Designing a nanobody against a YgiT-type zinc finger protein

How does a binder hold a surface where aromatic rings, charged side chains and exposed backbone lie side by side? That is the problem posed by this site on a bacterial YgiT-type zinc finger domain-containing protein. Rings need cover from water, while any polar group that is covered needs a new partner.

The target sequence is: MMTQCYFCKGKVMRQKVKVDFRWGTKLKVIESVPAGVCQQCGEKYFDSAVYKAMEKLASSRAKPAARLTVDVMKFKMGGAQ

The starting nanobody is: QVQLVESGGGLVQAGGSLRLSCAASGSIFSISEAGWYRQAPGKERELVAAINSYGSTEYADSVKGRFTISRDNAKNTVYLQMNSLKPEDTAVYYCNFHVAASVGDFVRLGEYWGKGTPVTVSS

Folding the sequences together gives this model.
């Protein structure tokens, strides 16, 4: 189990995280995913079996726990506000 | 670290064909999704085609029937076969990969973009 961050050397702790998982042109939000999370830089690490489970869940026809509405915004540099 | 390299662009006459390639290098556990986007001058970048790790594909309406996306997982490479090209297809084409990159015995998720390959379709 990883205890030190691969990039910044900070402490890594096991946490449940929410993952924004890209699947086709869709965004799937997968909650309660076990991960190692660096307490210094926030980098997240997953077991390969956990990653494969995310892929399988994203491809499944299982009823989602919830549906989210997500605004798609176009960036503009501020004008006359 | 993962790097993407596109190739296969260039100048072609209308009605012609091109095949774009995008190869990923680095410590890769899996590519969950790959796609091609394009950006014409003065326009927003738009999705052209996408393919997931299970082989399911999606296409922009403007390219359906003319373009085919495919992947070779052994080579970490994704292709875009572009047939019956039109001047409206003129753009810089970018590949995009969503990758589970290997880090020791673990993976981290990342999104990577190529630098772009120009395609010009002359009338």
């Amino acid at each position: 189990m990883m205890t030190q961050c691969y990039f910044c050397k900070g402490k890594v702790m096991r946490q449940k995280v929410k993952v924004d998982f890209r699947w086709g042109t869709k965004l799937k939000v997968i909650e309660s995913v076990p991960a190692g999370v660096c307490q210094q830089c926030g980098e997240k690490y997953f077991d390969s079996a956990v990653y494969k489970a995310m892929e399988k869940l994203a491809s499944s026809r299982a009823k989602p726990a919830a549906r989210l509405t997500v605004d798609v915004m176009k960036f503009k540099m501020g004008g006359a506000q | 670290q993962v790097q993407l390299v596109e190739s296969g662009g260039g100048l072609v006459q209308a009605g012609g064909s091109l095949r774009l390639s995008c190869a990923a290098s680095g410590s890769i556990f899996s590519i969950s999704e790959a796609g091609w986007y394009r950006q014409a001058p003065g326009k927003e970048r738009e999705l052209v085609a996408a393919i997931n790790s299970y082989g399911s594909t999606e296409y922009a309406d403007s390219v359906k029937g003319r373009f085919t996306i495919s992947r070779d997982n052994a080579k970490n490479t994704v292709y875009l076969q572009m047939n019956s090209l039109k001047p409206e297809d003129t753009a810089v084409y970018y590949c995009n990969f969503h990758v589970a990159a290997s880090v020791g015995d673990f993976v981290r998720l990342g999104e990577y973009w190529g630098k772009g390959t120009p395609v010009t379709v002359s009338s």

All structures and binding effects here are evaluated by computer, not measured. Residues are numbered sequentially along each chain, without an antibody numbering scheme. Each mutant is built on and compared with the template, the best design so far. Substitutions are always in the binder, whose three binding loops are CDR1, CDR2 and CDR3.

What happens with S32A in CDR1 and S53Y in CDR2?

Result: The pair is predicted to weaken binding, and the template stays. A32 settles against target F21, which serine only grazes. Y53 still lies against target E55 but loses the serine's hydrogen bond to it, and binder S30 slips off target Y51. A large ring may fit poorly at 53, though either substitution could be responsible.

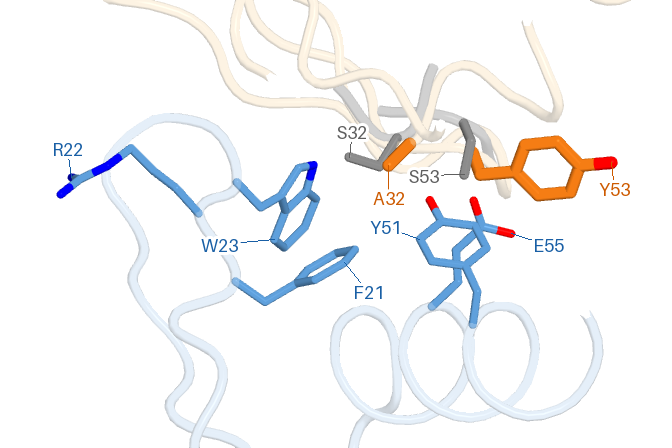
S32A and S53Y are shown near target F21, Y51 and E55, with old side chains gray, new ones orange and target residues blue. Only one of the repeated predictions is pictured each time, with dashes for its possible hydrogen bonds; only those that persist from model to model count as bonds in the text.

Does removing two rings, with Y54A in CDR2 and F106G in CDR3, change anything?

Result: The mutant is predicted to be tolerated, ranking about level, and is not adopted. Binder Y54 rests on target S59, and F106 covers target M1, M2, F46 and D47. Their replacements give up nearly all of this, so a broad contact is not necessarily a valuable one.

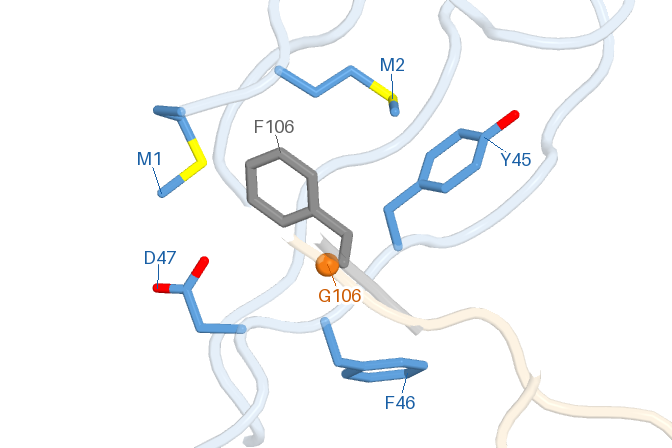
F106G is shown with target M1, M2, F46 and D47.

How do S30L in CDR1 and L109D in CDR3 fare?

Result: Little change in binding is predicted, and the template is kept. L30 stays against target Y51 but cannot hydrogen bond to target E55 as serine does. D109 gives up leucine's contact with target F46, yet remains against Y51 and hydrogen bonds to it. That polar partner may offset the cost of placing a charge beside rings.

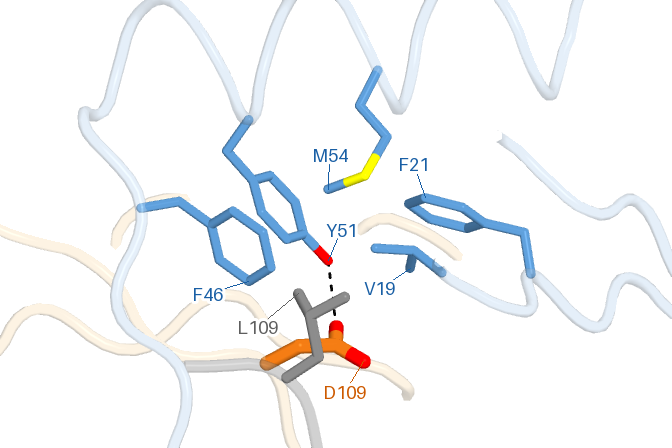
L109D is shown with target F21, F46 and Y51.

What follows from F29W in CDR1 and E58N in CDR2?

Result: A large loss is predicted, and both are discarded. In the template, F29 lies against target S48, Y51 and K52, while E58 hydrogen bonds to the side chain and backbone of target T25. The mutant cannot be placed reliably on the target. Tryptophan may be too bulky or asparagine too short, but there are no dependable contacts to check.

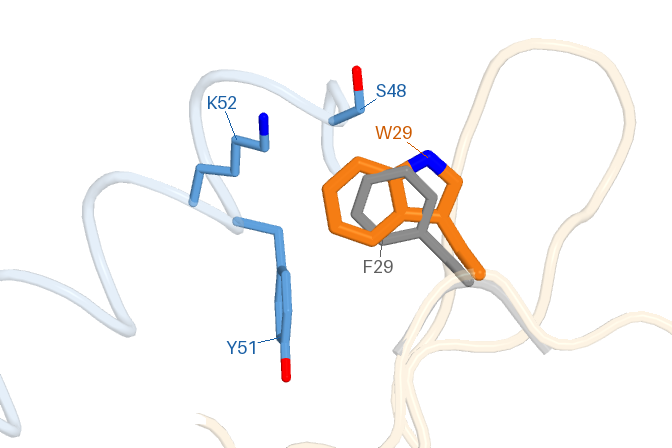
F29W is shown with target S48, Y51 and K52.

What about V103A and R108H, both in CDR3?

Result: This mutant ranks far lower and is set aside. In the template, V103 touches target Y6, and R108 lies on target F7 while forming a salt bridge with target E43. Again no trustworthy binding position emerges. Histidine is shorter than arginine and mostly uncharged, so it plausibly loses that bridge, although the smaller alanine may contribute.

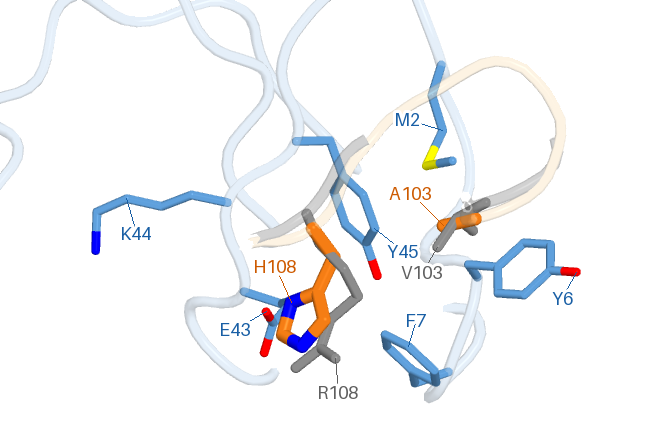
R108H and V103A are shown with target Y6, F7 and E43.

How does the design respond to S53G in CDR2 and L109Y in CDR3?

Result: The pair is predicted to be roughly neutral, leaving the template in place. G53 loses the hydrogen bond to target E55. Y109 keeps target Y51, trades F46 for F21, and hydrogen bonds to the target backbone at R22. Binder S32 also gains backbone hydrogen bonds. Gains may balance losses, and the serine's bond at 53 appears dispensable.

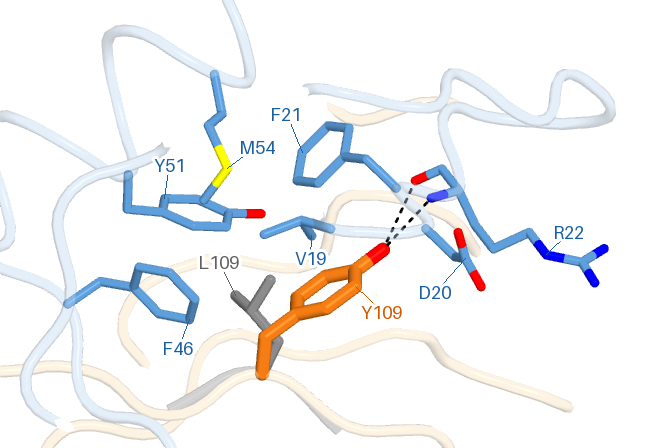
L109Y is shown with target F21, R22, F46 and Y51.

What do the CDR1 neighbors S32N and E33S do together?

Result: They are predicted to strengthen binding, and this mutant becomes the template. Where S32 makes only glancing contact, N32 reaches target F21 and Y51 and hydrogen bonds to the backbone of R22. S33 keeps glutamate's bond to the target backbone at G24 and adds contact with W23. Compact polar side chains seem to suit this mix of rings and backbone, though the credit cannot be divided.

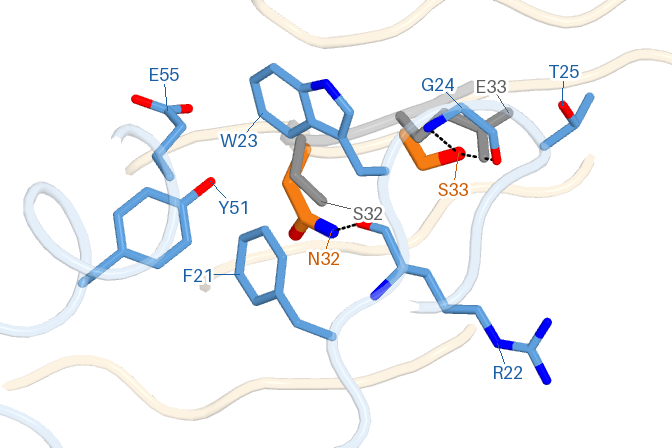
S32N and E33S are shown with target F21, R22, W23, G24 and Y51.

Now what of S30A in CDR1 and S102P in CDR3?

Result: This is a predicted gain, and both are carried forward. A30 stays against target Y51, giving up the hydrogen bond that S30 makes to it in the template. Position 102 has no lasting target contact before or after. Elsewhere, binder N32, A50 and F106 pick up contacts. Proline may stiffen CDR3 helpfully, but the substituted residues' own contacts do not explain the gain.

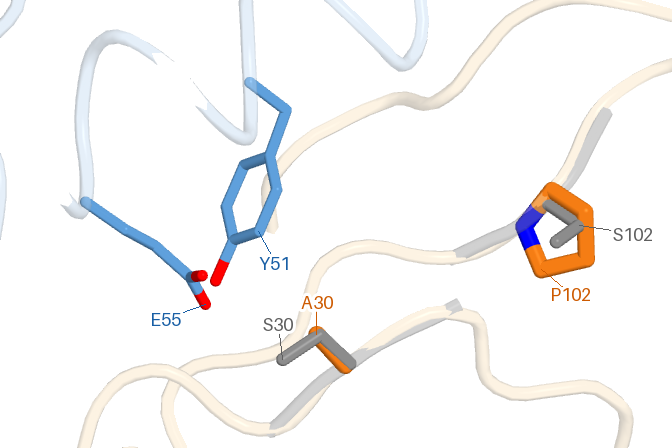
S30A and S102P are shown with target Y51 and E55.

What if two acids enter, as F29D in CDR1 and V107D in CDR3?

Result: They are predicted to be severely damaging, so the template stands. F29 and V107 both lie against target Y51, and V107 also touches target F46 and pairs with it backbone to backbone. The mutant has no convincing modelled position. Burying carboxylates against these rings is probably costly, since they must shed water to get there.

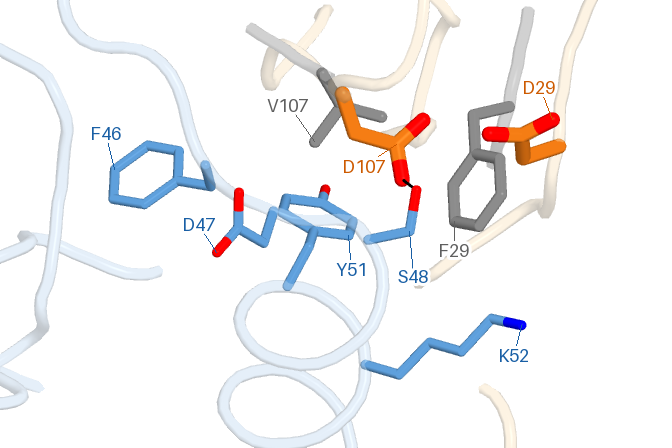
V107D and F29D are shown with target F46, S48, Y51 and K52.

How do two conservative substitutions, I31L in CDR1 and F106L in CDR3, compare?

Result: The mutant is expected to be a weaker binder and is dropped. I31 only brushes target Y51, and L31 makes no consistent contact. L106 keeps phenylalanine's contacts with target M2, Y45, F46 and D47, losing just M1. Binder residues 32 and 33 rearrange around target R22 to G24, but none of this clearly explains the loss.

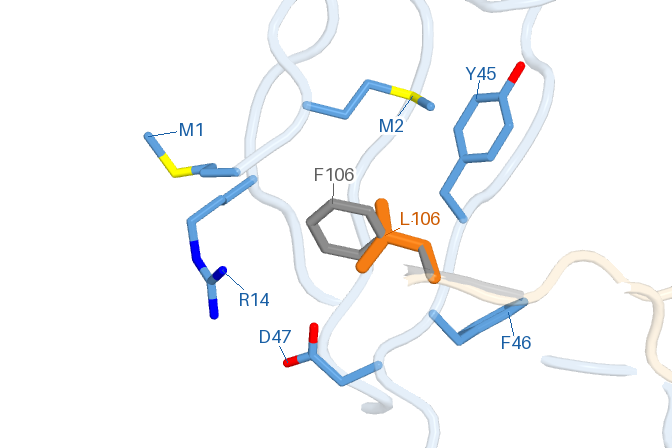
F106L is shown with target M1, M2, Y45, F46 and D47.

What comes of F29S in CDR1 with F106G in CDR3?

Result: The pair ranks lower and is not kept. S29 abandons the ring's contacts with target S48, Y51 and K52, while G106 merely skims target F46, D47 and S48. Binder N32 loses several contacts too. Since F106G is tolerated in an earlier pairing, suspicion falls on the missing ring at 29.

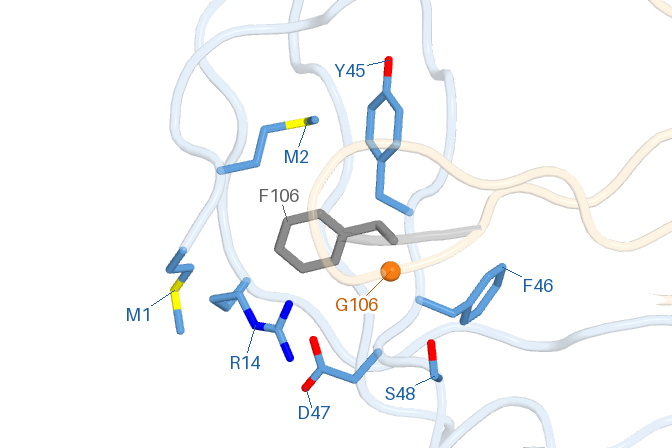
F106G is shown with target M1, M2, Y45, F46, D47 and S48.

And what if F106G is paired with A101V, also in CDR3?

Result: This combination is predicted to be advantageous and becomes the template. Neither A101 nor V101 holds a target contact, and G106 again sheds most of the ring's contacts. Binder S33 takes over from N32 in bonding to the target backbone at R22, but that also happens in the previous mutant. The contacts leave the gain unexplained; valine and glycine may favor a better loop shape.

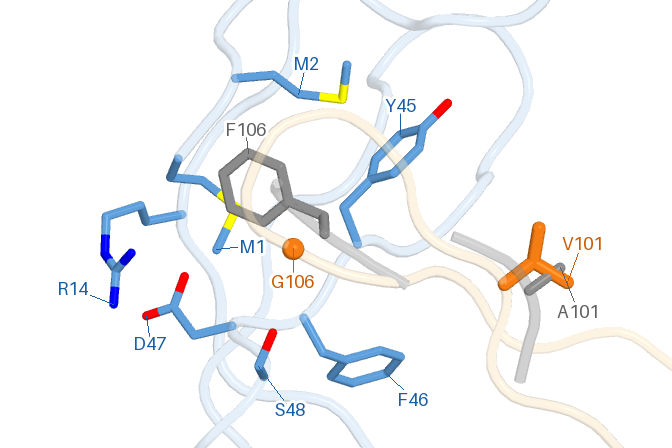
F106G and A101V are shown with target M2, Y45, F46, D47 and S48.

What is the effect of E58G in CDR2 and L109R in CDR3?

Result: Binding is predicted to weaken sharply, and the template is unchanged. G58 loses everything glutamate provides: contact with target G24, hydrogen bonds to T25 and a salt bridge with K26. R109 keeps target F46 and reaches V19 and the backbone of D20, but leaves Y51. Both substitutions at 58 accompany large losses, which suggests the glutamate matters, though uncovering Y51 may also hurt.

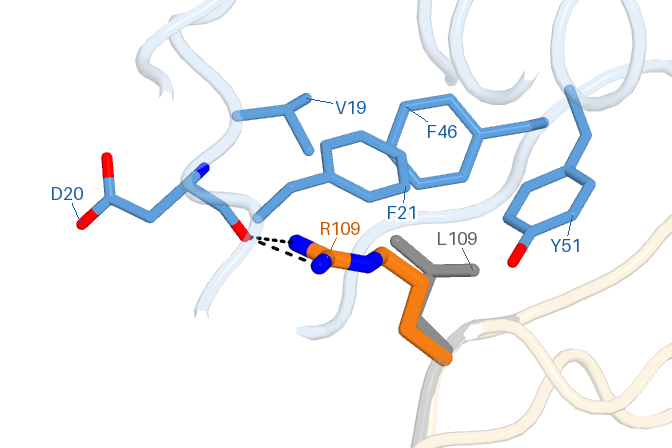
L109R is shown with target V19, D20, F46 and Y51.

Where do A100V and R108S, both in CDR3, leave the design?

Result: It is expected to be a much weaker binder, and neither is retained. V100 touches target Y51 as alanine does, although binder A30 loses its contact there. S108 hydrogen bonds to target E43 and the backbone of K44, but the salt bridge and contact with F7 are gone. Neutral hydrogen bonds seem a poor replacement for arginine's charge and reach.

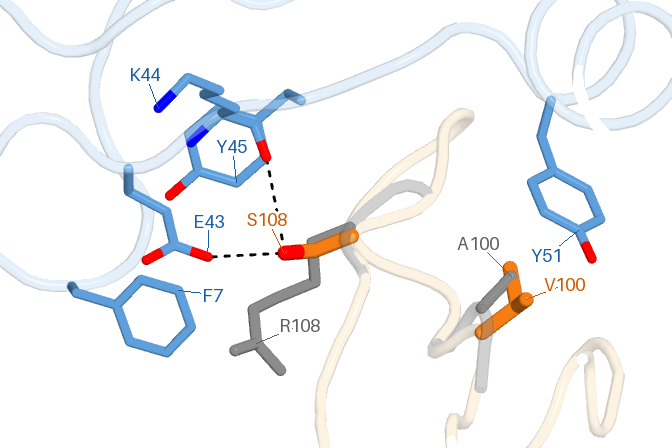
R108S and A100V are shown with target F7, E43, K44 and Y51.

What happens when two amides become leucines, with N32L in CDR1 and N52L in CDR2?

Result: A loss is predicted, so both asparagines stay. L32 keeps target F21 but loses the hydrogen bond that N32 now makes to target Y51, and brings a nonpolar group against E55. L52 keeps target W23 and adds S59. Binder S33 also loses its backbone bond to target R22. Extra hydrocarbon apparently does not repay the lost polar pairing.

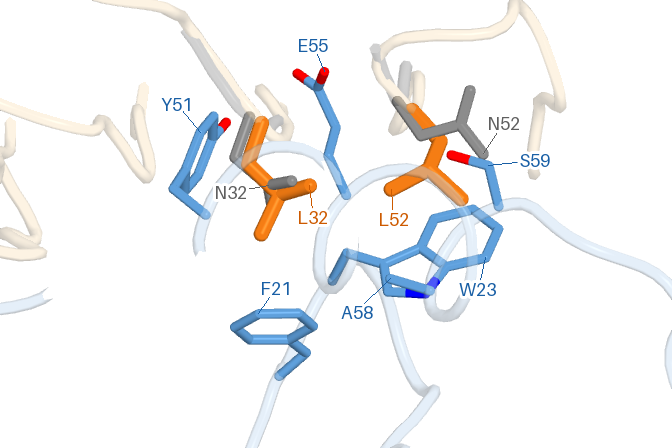
N32L and N52L are shown with target F21, W23, Y51, E55 and S59.

How do A50S in CDR2 and R108D in CDR3 rank?

Result: They rank far lower and are rejected. Position 50 shifts from target W23 to G24. D108 loses target F7 and places a negative charge near target E43, turning attraction into likely repulsion. Histidine, serine and aspartate at 108 all accompany large losses, which points to the arginine, although each comes with a second substitution.

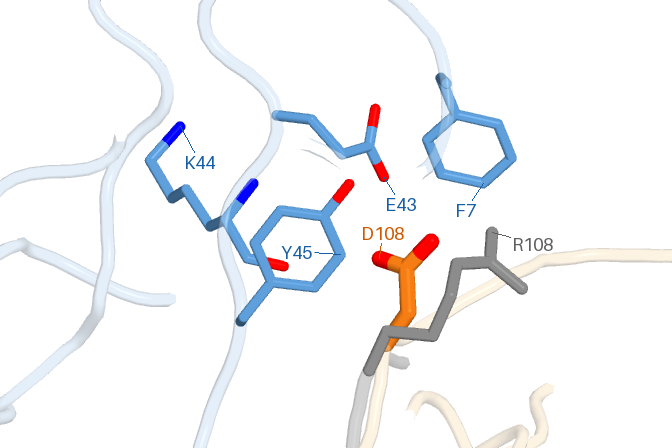
R108D is shown with target F7, E43, K44 and Y45.

What does Y54A in CDR2 do alongside G106L in CDR3?

Result: The pair is predicted to be damaging, and the template remains. A54 touches target W23 but gives up tyrosine's contacts with K56 and S59. L106 restores contact with target M2, Y45, F46 and D47. Y54A is tolerated earlier alongside glycine at 106, while both mutants with leucine there rank lower, so filling this space may be unhelpful.

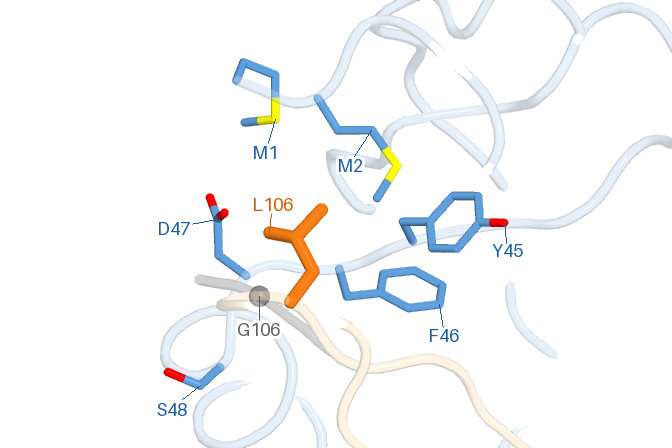
G106L is shown with target M2, Y45, F46 and D47.

The best design overall carries S30A, S32N, E33S, A101V, S102P and F106G. It is predicted to bind far more strongly than the starting nanobody, and its interface is modelled with confidence.

Its sequence is: QVQLVESGGGLVQAGGSLRLSCAASGSIFAINSAGWYRQAPGKERELVAAINSYGSTEYADSVKGRFTISRDNAKNTVYLQMNSLKPEDTAVYYCNFHVAVPVGDGVRLGEYWGKGTPVTVSS

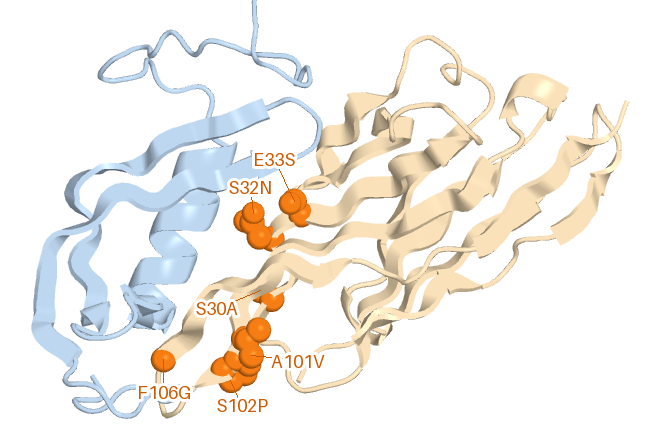
The final complex is shown with the target pale blue, the binder pale orange and side chains that differ from the start as orange spheres.

So what does this target want from a binder? Because substitutions come in pairs, the preferences at single positions are inferences. The predictions favor nonpolar cover for target Y51 and F46, supplied by binder F29, A30, A100, V107 and L109, with V107 also pairing backbone to backbone. They favor compact polar side chains at 32 and 33, able to touch target F21 and W23 while hydrogen bonding to Y51 or the nearby backbone. They also favor two charge pairs: binder R108 with target E43, and binder E58 with target K26, backed by hydrogen bonds to T25.

In CDR3, the favored combination is V101, P102 and G106, despite making little direct contact. Position 109 is fairly forgiving in the mutants where it stays against target Y51. The predictions argue against replacing F29, R108 or E58, putting acids at 29 and 107, making 32 and 52 both nonpolar, or filling 106 with leucine simply to add contact.